# Mutating a minibinder against a Chloroflexota ferredoxin

The target is a ferredoxin from Chloroflexota.

Target sequence: MQRTTTTQKTLQQCIQECHECHASCLQTLQYCIQQGGKHVELDHIRLMQDCSQMCQMCEDFMLRQSPLYAALCTLCAQICLRCAESCEKVDPNDAQMKACAEHCHRCAQTCQQMSQGRA

Starting binder sequence: MKSDSNSSDNRQLVLILIRQFGFEGVIALLKDLLEEAAEEYGSEPAKEQIEKLEELESSSESEESEAAVSALVQAFDSYLNIESIEKKKKS

All structures and outcomes here are computed predictions, and none has been checked by experiment.

## The surface around target Leu75 and Gln78

The first binder mutant is Leu17Phe + Leu29Val + Leu33Phe + Tyr79Ile. The three leucines rest on target Leu75, Ile79 and Gln78, respectively, and the tyrosine grazes target Thr74. Predicted affinity decreases sharply from the starting design. No reliable bound arrangement emerges, so contacts cannot explain the loss, though two new rings may crowd the interface.

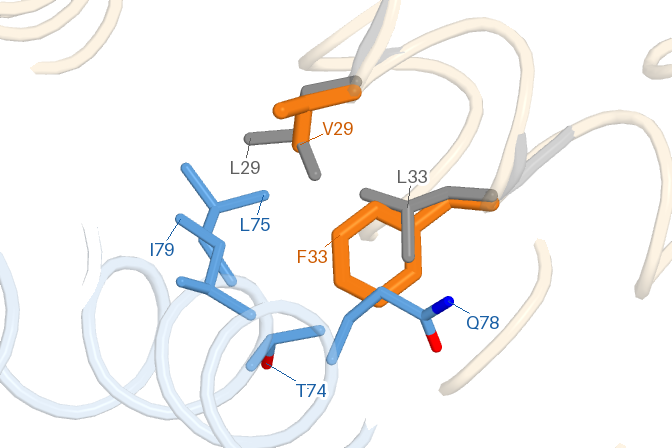
Leu33Phe and Leu29Val overlaid on the earlier pose, with old side chains gray, new ones orange, and target Thr74, Leu75, Gln78 and Ile79 blue. Dashes in these pictures mark polar contacts in a single prediction; the text follows the consensus of the predictions, so the two can differ.

Ser5Lys + Glu36His changes residues on binder helices 1 and 2 that have no lasting contact with the target. The pair is expected to help, and this becomes the best design so far. Lys5 finds no partner, while His36 brushes target Gln78. So light a contact explains little, although the loss of a negative charge or the gain of a positive one may contribute.

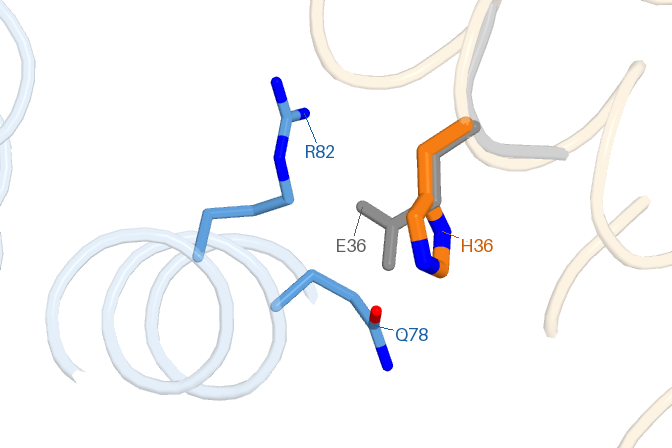
Glu36His near target Gln78 and Arg82, with the old binder overlaid on the new pose.

Tyr79Val replaces a helix 4 ring that now leans on target Leu75. The mutant is predicted to bind more tightly and is kept. The backbone of Val79 hydrogen-bonds to target Gln78, and binder Leu17 regains its contact with target Leu75. This gain belongs to one mutation, and the smaller side chain probably lets the surrounding helices fit together better.

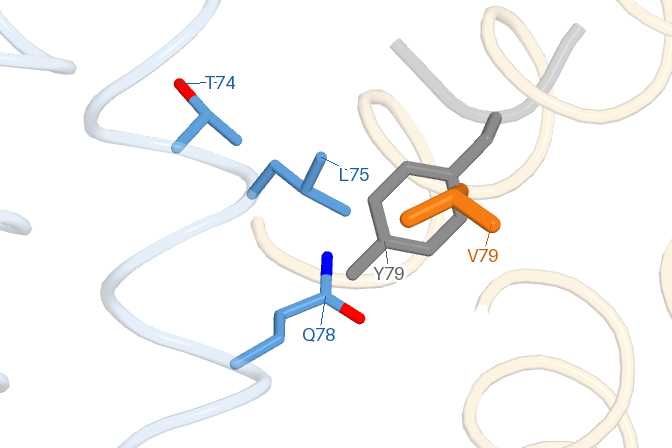
Tyr79Val beside target Thr74, Leu75 and Gln78.

## The stretch from target Asp50 to Met57

Leu29Tyr + Phe76Tyr alters a helix 2 leucine lying against target Asp50, Leu75 and Ile79, and a helix 4 phenylalanine that shares Leu75. The predicted loss is large, and the binder can no longer be placed with confidence. Position 29 may lack room for a ring, or the new hydroxyls may be costly to bury.

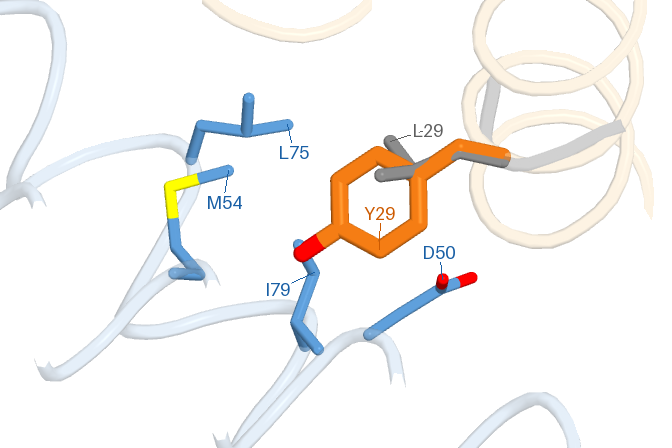
Leu29Tyr superimposed on the earlier pose, with target Asp50, Met54, Leu75 and Ile79.

Leu29Ile + Ala38Val + Glu39Lys + Val79Leu changes the same leucine, two helix 2 residues without target partners, and the valine bonded to target Gln78. It underperforms in silico. Ile29 retains only target Asp50, Leu79 touches Gln78 without the backbone hydrogen bond, and binder Phe21 loses Asp50. Positions 38 and 39 stay out of contact. The longer side chain at 79 may shift the fit, but its effect is not isolated.

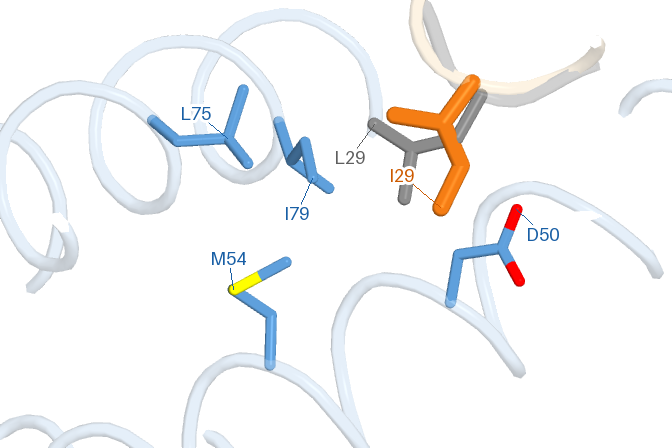
Leu29Ile among target Asp50, Met54, Leu75 and Ile79.

Asn6Gln + Gln20Arg + Leu29Ile + Ser84Phe puts that isoleucine in different company. Gln20, on helix 1, lies against target Met57, while Asn6 and Ser84 have no steady partners. Predicted affinity increases, and all four mutations join the best design so far.

Arg20 keeps target Met57 and adds hydrogen bonds to target Gln53 and Gln56. Ile29 meets target Asp50 and Ile79, and the other two positions remain unengaged. Arginine is a plausible source of the gain, since its aliphatic stem can lie on methionine while its tip donates hydrogen bonds to glutamines, but the credit goes to the set.

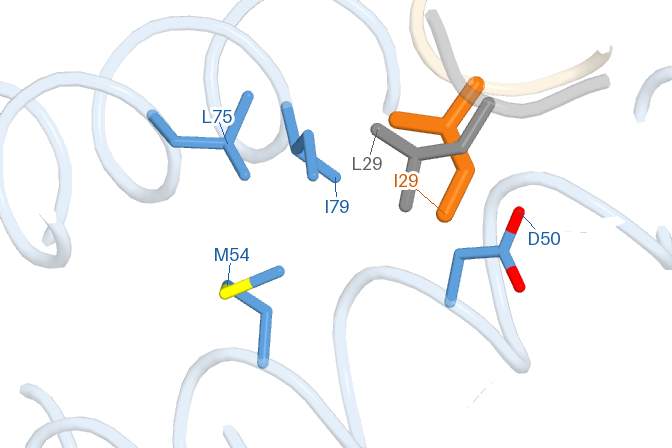
Leu29Ile with target Asp50, Met54, Leu75 and Ile79 around it.

Gly25Gln + Ala37Leu enlarges two small helix 2 residues, neither in regular contact with the target. The combination is expected to hurt. Gln25 hydrogen-bonds to target Asp50 and Leu37 skims target Gln78, but binder Phe21 loses target Met57. The hydrogen bonds from binder His36 to target Glu85 and from binder Val79 to target Gln78 also disappear. The added bulk seems to buy new contacts at the expense of existing ones.

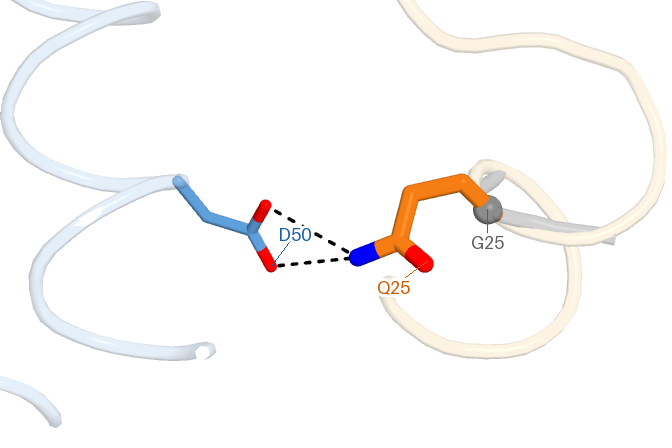
Gly25Gln next to target Asp50.

## Helix 1 and the binder's periphery

In Leu13Met + Phe21Leu + Leu80Asn + Ile85Ala, two of the mutations fall on helix 1. Leu13 nestles among target Leu68, Ala71 and Leu72, and Phe21 spans target Asp50, Gln53, Met54 and Met57. Leu80 touches target Thr74, and Ile85 has no partner. The mutant is predicted to bind more weakly.

Met13 keeps its neighbors and adds target Phe61, Asn80 still meets Thr74, and Ala85 stays free. Leu21, however, reaches only target Gln53, and binder Arg20 loses its bond to target Gln56. The likeliest cost is the missing ring at 21, whose broad face suits methionine side chains.

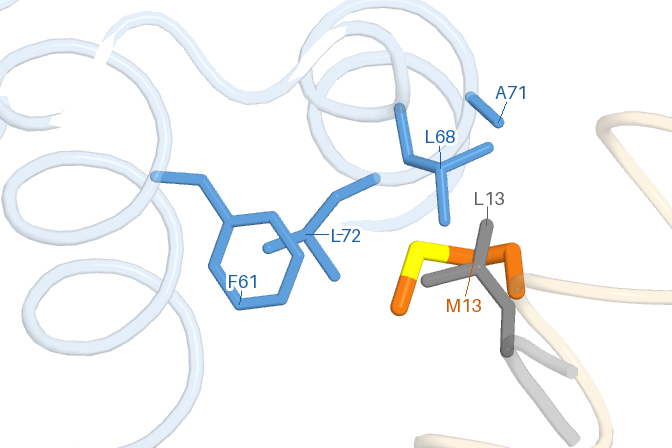
Leu13Met with target Phe61, Leu68, Ala71 and Leu72.

Arg20Thr + Phe76Ile replaces the arginine that engages target Gln53, Gln56 and Met57, along with the ring on target Leu75. The result is a predicted loss. Thr20 touches Gln53 and Met57 but makes neither hydrogen bond, Ile76 hardly reaches Leu75, and binder His36 loses target Glu85. Both replacements may simply be too short.

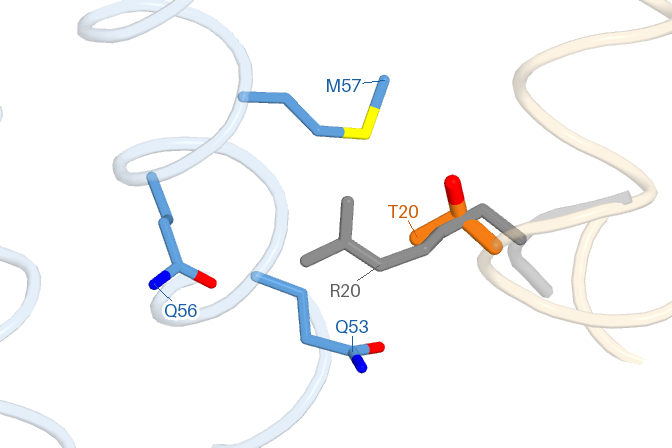
Arg20Thr facing target Gln53, Gln56 and Met57.

Lys2Asn + Ile82Glu changes two binder loop residues, of which only Ile82 makes even a glancing contact, with target Gln78. Predicted affinity is essentially unchanged, and the pair is not kept. Asn2 has no partner and Glu82 grazes the same glutamine. Binder His36 loses its bond to target Glu85, apparently at little cost.

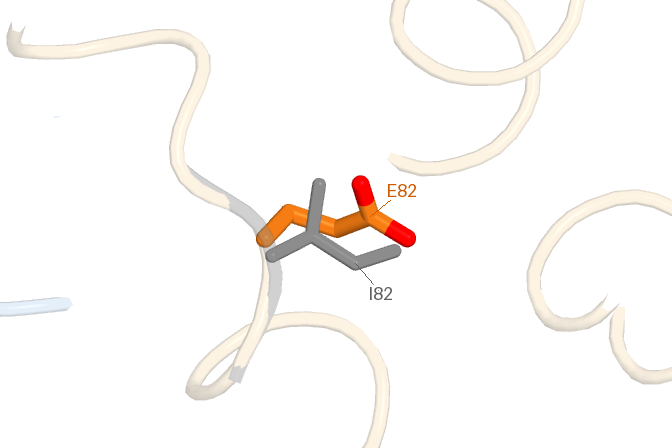
Ile82Glu, with no target residue near enough to draw.

Glu51Lys reverses a charge on helix 3, at a position with no stable target contact. It performs about the same in silico and is left behind. Lys51 is equally unengaged. The bond from binder His36 to target Glu85 vanishes here too, so its absence is a poor explanation for losses in other mutants.

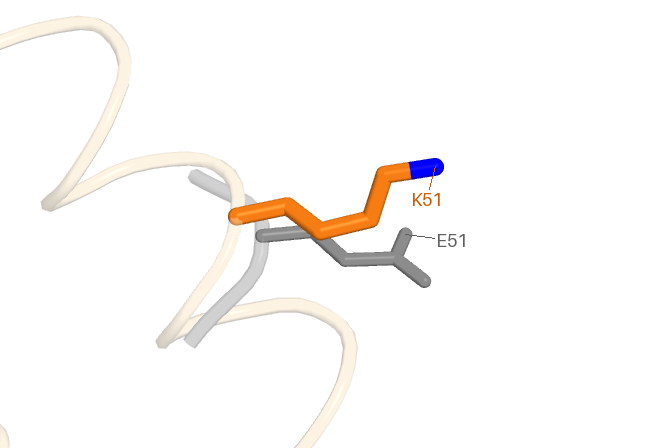
Glu51Lys, with no target residue within drawing range.

Leu13Ile + Arg20Tyr alters the leucine among target Leu68, Ala71 and Leu72 and the arginine bonded to target Gln53 and Gln56. Predicted affinity decreases. Ile13 holds only Leu68. Tyr20 lies on target Gln53 and Met57 and bonds to Gln53 through its backbone, but misses Gln56. Isoleucine branches closer to the backbone than leucine and may fill this patch less well, while tyrosine probably cannot replace arginine's flexible polar reach.

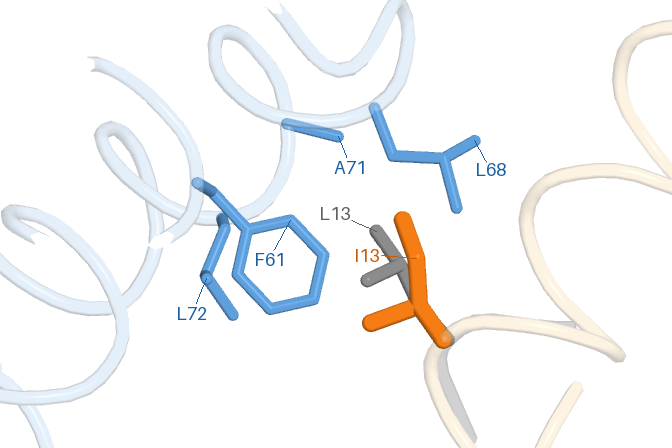
Leu13Ile against target Phe61, Leu68, Ala71 and Leu72.

## Helix 2 and target Arg82

Arg20Leu + Phe21Asn + Leu33Trp + Ile82Tyr changes two residues on target Met57, the leucine against target Gln78, Ile79 and Arg82, and the loop residue grazing Gln78. It is predicted to bind far more weakly. With no dependable model of the complex, the cause is uncertain. The mutations remove hydrogen-bond donors at 20 and a hydrophobic ring at 21 while adding considerable bulk at 33, and any of these could matter.

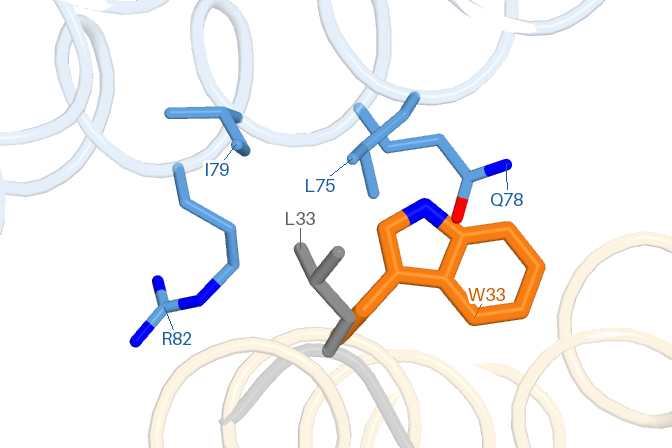
Leu33Trp overlaid on the earlier pose, near target Leu75, Gln78, Ile79 and Arg82.

Next is Lys5Met + His36Thr + Val79Ser + Lys88His. His36 rests on target Arg82 and bonds to target Glu85, Val79 bonds to target Gln78, and neither lysine has a steady partner. This mutant underperforms by a wide margin in silico.

Thr36 and Ser79 both disengage, His88 stays free, and Met5 only brushes target Ala119. Binder Leu17, Phe21 and Ile29 also lose target Leu75, Met57 and Asp50, respectively, which suggests that the whole interface loosens. Serine has the same backbone groups as valine, so the bond at 79 probably depends on how the surrounding side chains seat the helix.

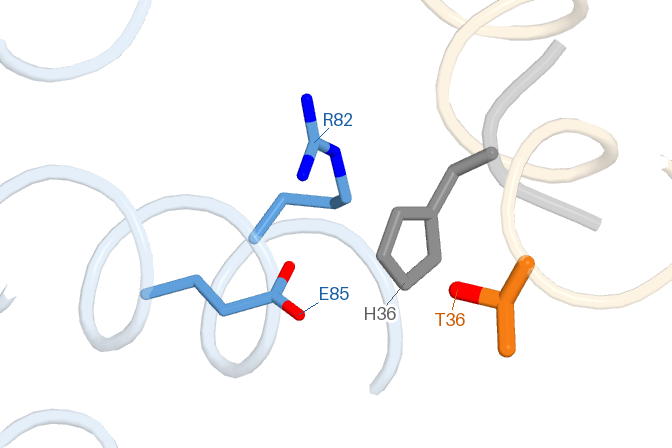
His36Thr beside target Arg82 and Glu85.

Ala37Leu now appears alone, replacing an alanine with no persistent target contact. It is expected to hurt. Leu37 finds no steady partner either, binder Glu83 picks up target Gln78, and binder His36 loses target Glu85. These contacts do not readily explain the result. The leucine could, however, account for the earlier loss with Gly25Gln, leaving that mutation's own effect unknown.

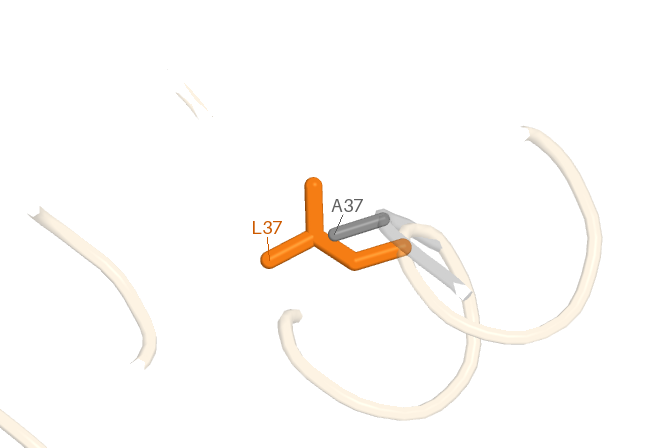
Ala37Leu, with no target residue close enough to show.

Asp32Arg + Leu33Met + Phe76Tyr + Glu86Ile reverses the charge of an aspartate that forms a salt bridge with target Arg82. Leu33 sits on target Gln78, Ile79 and Arg82, Phe76 covers target Leu75, and Glu86 skims target Leu81. A predicted loss follows.

Arg32 switches to a salt bridge with target Asp50 and lies along target Arg46 and Leu47. Met33 keeps the leucine's partners, Tyr76 adds a hydrogen bond to the backbone of target Ala71, and Ile86 is out of contact. Binder His36 moves its hydrogen bond from target Glu85 to Arg82, and binder Leu17 leaves target Leu75. Polar groups must shed water to pair up, so the new bonds may not repay the lost packing and original salt bridge.

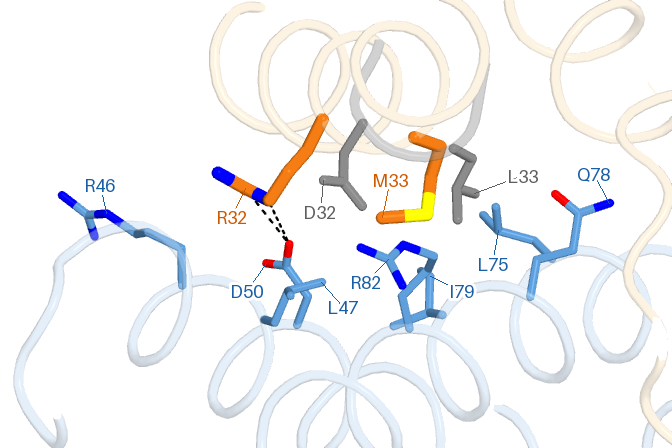
Leu33Met and Asp32Arg with target Arg46, Leu47, Asp50, Gln78, Ile79 and Arg82.

## The patch at target Leu68, Ala71 and Leu72

Leu13Ala + Leu33Glu + Val79Trp + Ile82Glu changes the leucine on this patch and three binder residues that meet target Gln78. Predicted affinity decreases. Ala13 reaches only target Leu72, Glu33 trades its packing for a salt bridge with target Arg82, Trp79 spreads over target Thr74, Leu75 and Gln78, and Glu82 has no partner.

Elsewhere, binder Ile16 gains target Met57, Leu17 gains target Leu72, and Arg20 bonds to the backbone of target Gln53. But binder Phe21 loses target Met57, and Ile29 loses both partners. The binder seems to settle differently, without making up for the hydrophobic packing it gives away.

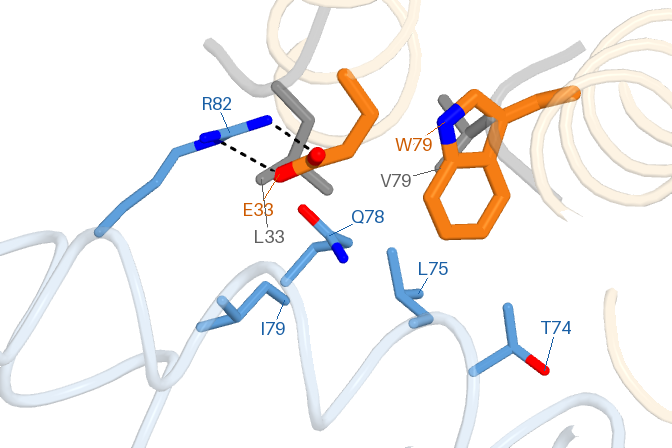
Leu33Glu and Val79Trp with target Thr74, Leu75, Gln78, Ile79 and Arg82.

Leu13Tyr + Arg20Leu replaces the same patch-covering leucine and the arginine bonded to target Gln53 and Gln56. It is expected to hurt severely, and no trustworthy binding geometry is found. Tyrosine may be too large for the patch, and a leucine side chain cannot hydrogen-bond to the glutamines, but the two effects cannot be separated.

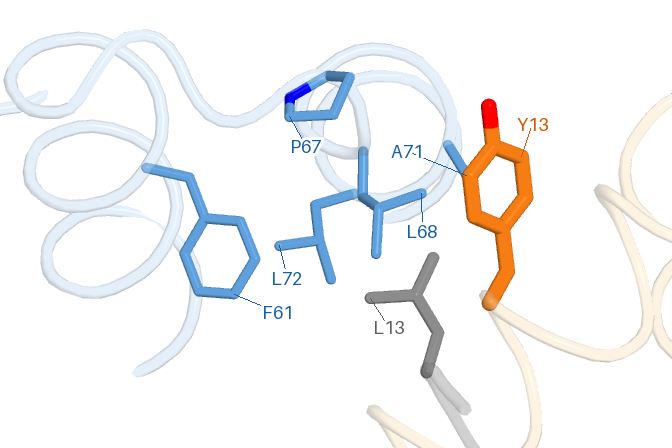
Leu13Tyr superimposed on the earlier pose, with target Phe61, Pro67, Leu68, Ala71 and Leu72.

## The interface as a whole

The best design overall carries Ser5Lys + Asn6Gln + Gln20Arg + Leu29Ile + Glu36His + Tyr79Val + Ser84Phe. It is predicted to bind much more tightly than the starting design, and its interface is modelled with confidence.

Final binder sequence: MKSDKQSSDNRQLVLILIRRFGFEGVIAILKDLLEHAAEEYGSEPAKEQIEKLEELESSSESEESEAAVSALVQAFDSVLNIEFIEKKKKS

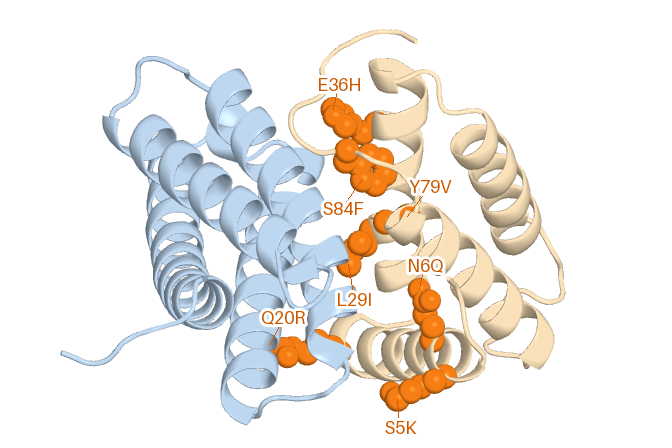
The final complex, with the target pale blue, the binder pale orange, and side chains that differ from the start as orange spheres.

The predictions favor a closely fitted hydrophobic face built from binder helices 1, 2 and 4. On helix 1, that means leucine at 13 for target Leu68, Ala71 and Leu72, aliphatic residues at 16 and 17 for target Phe61 and Leu75, and an aromatic ring at 21 over target Met54 and Met57. Helix 2 supplies medium-sized aliphatic side chains at 29 and 33 around target Ile79. Helix 4 places Phe76 on target Leu75 and Leu80 on target Thr74, with a compact valine at 79, the only mutation whose predicted benefit is isolated.

The favored polar partners are arginine at 20 for target Gln53 and Gln56, and aspartate at 32 and histidine at 36 for target Arg82. The histidine's bond to target Glu85 appears dispensable, and the changes tried at binder positions 2 and 51 make little difference.

The predictions argue against leucine at binder position 37. Less certainly, because the mutations come in groups, they also disfavor aromatic rings at 13, 29 or 33, smaller residues at 21, and replacing Arg20, Phe76 or Val79. Several mutants gain a hydrogen bond or salt bridge and still lose predicted affinity, so a new contact looks most promising when the existing packing survives it.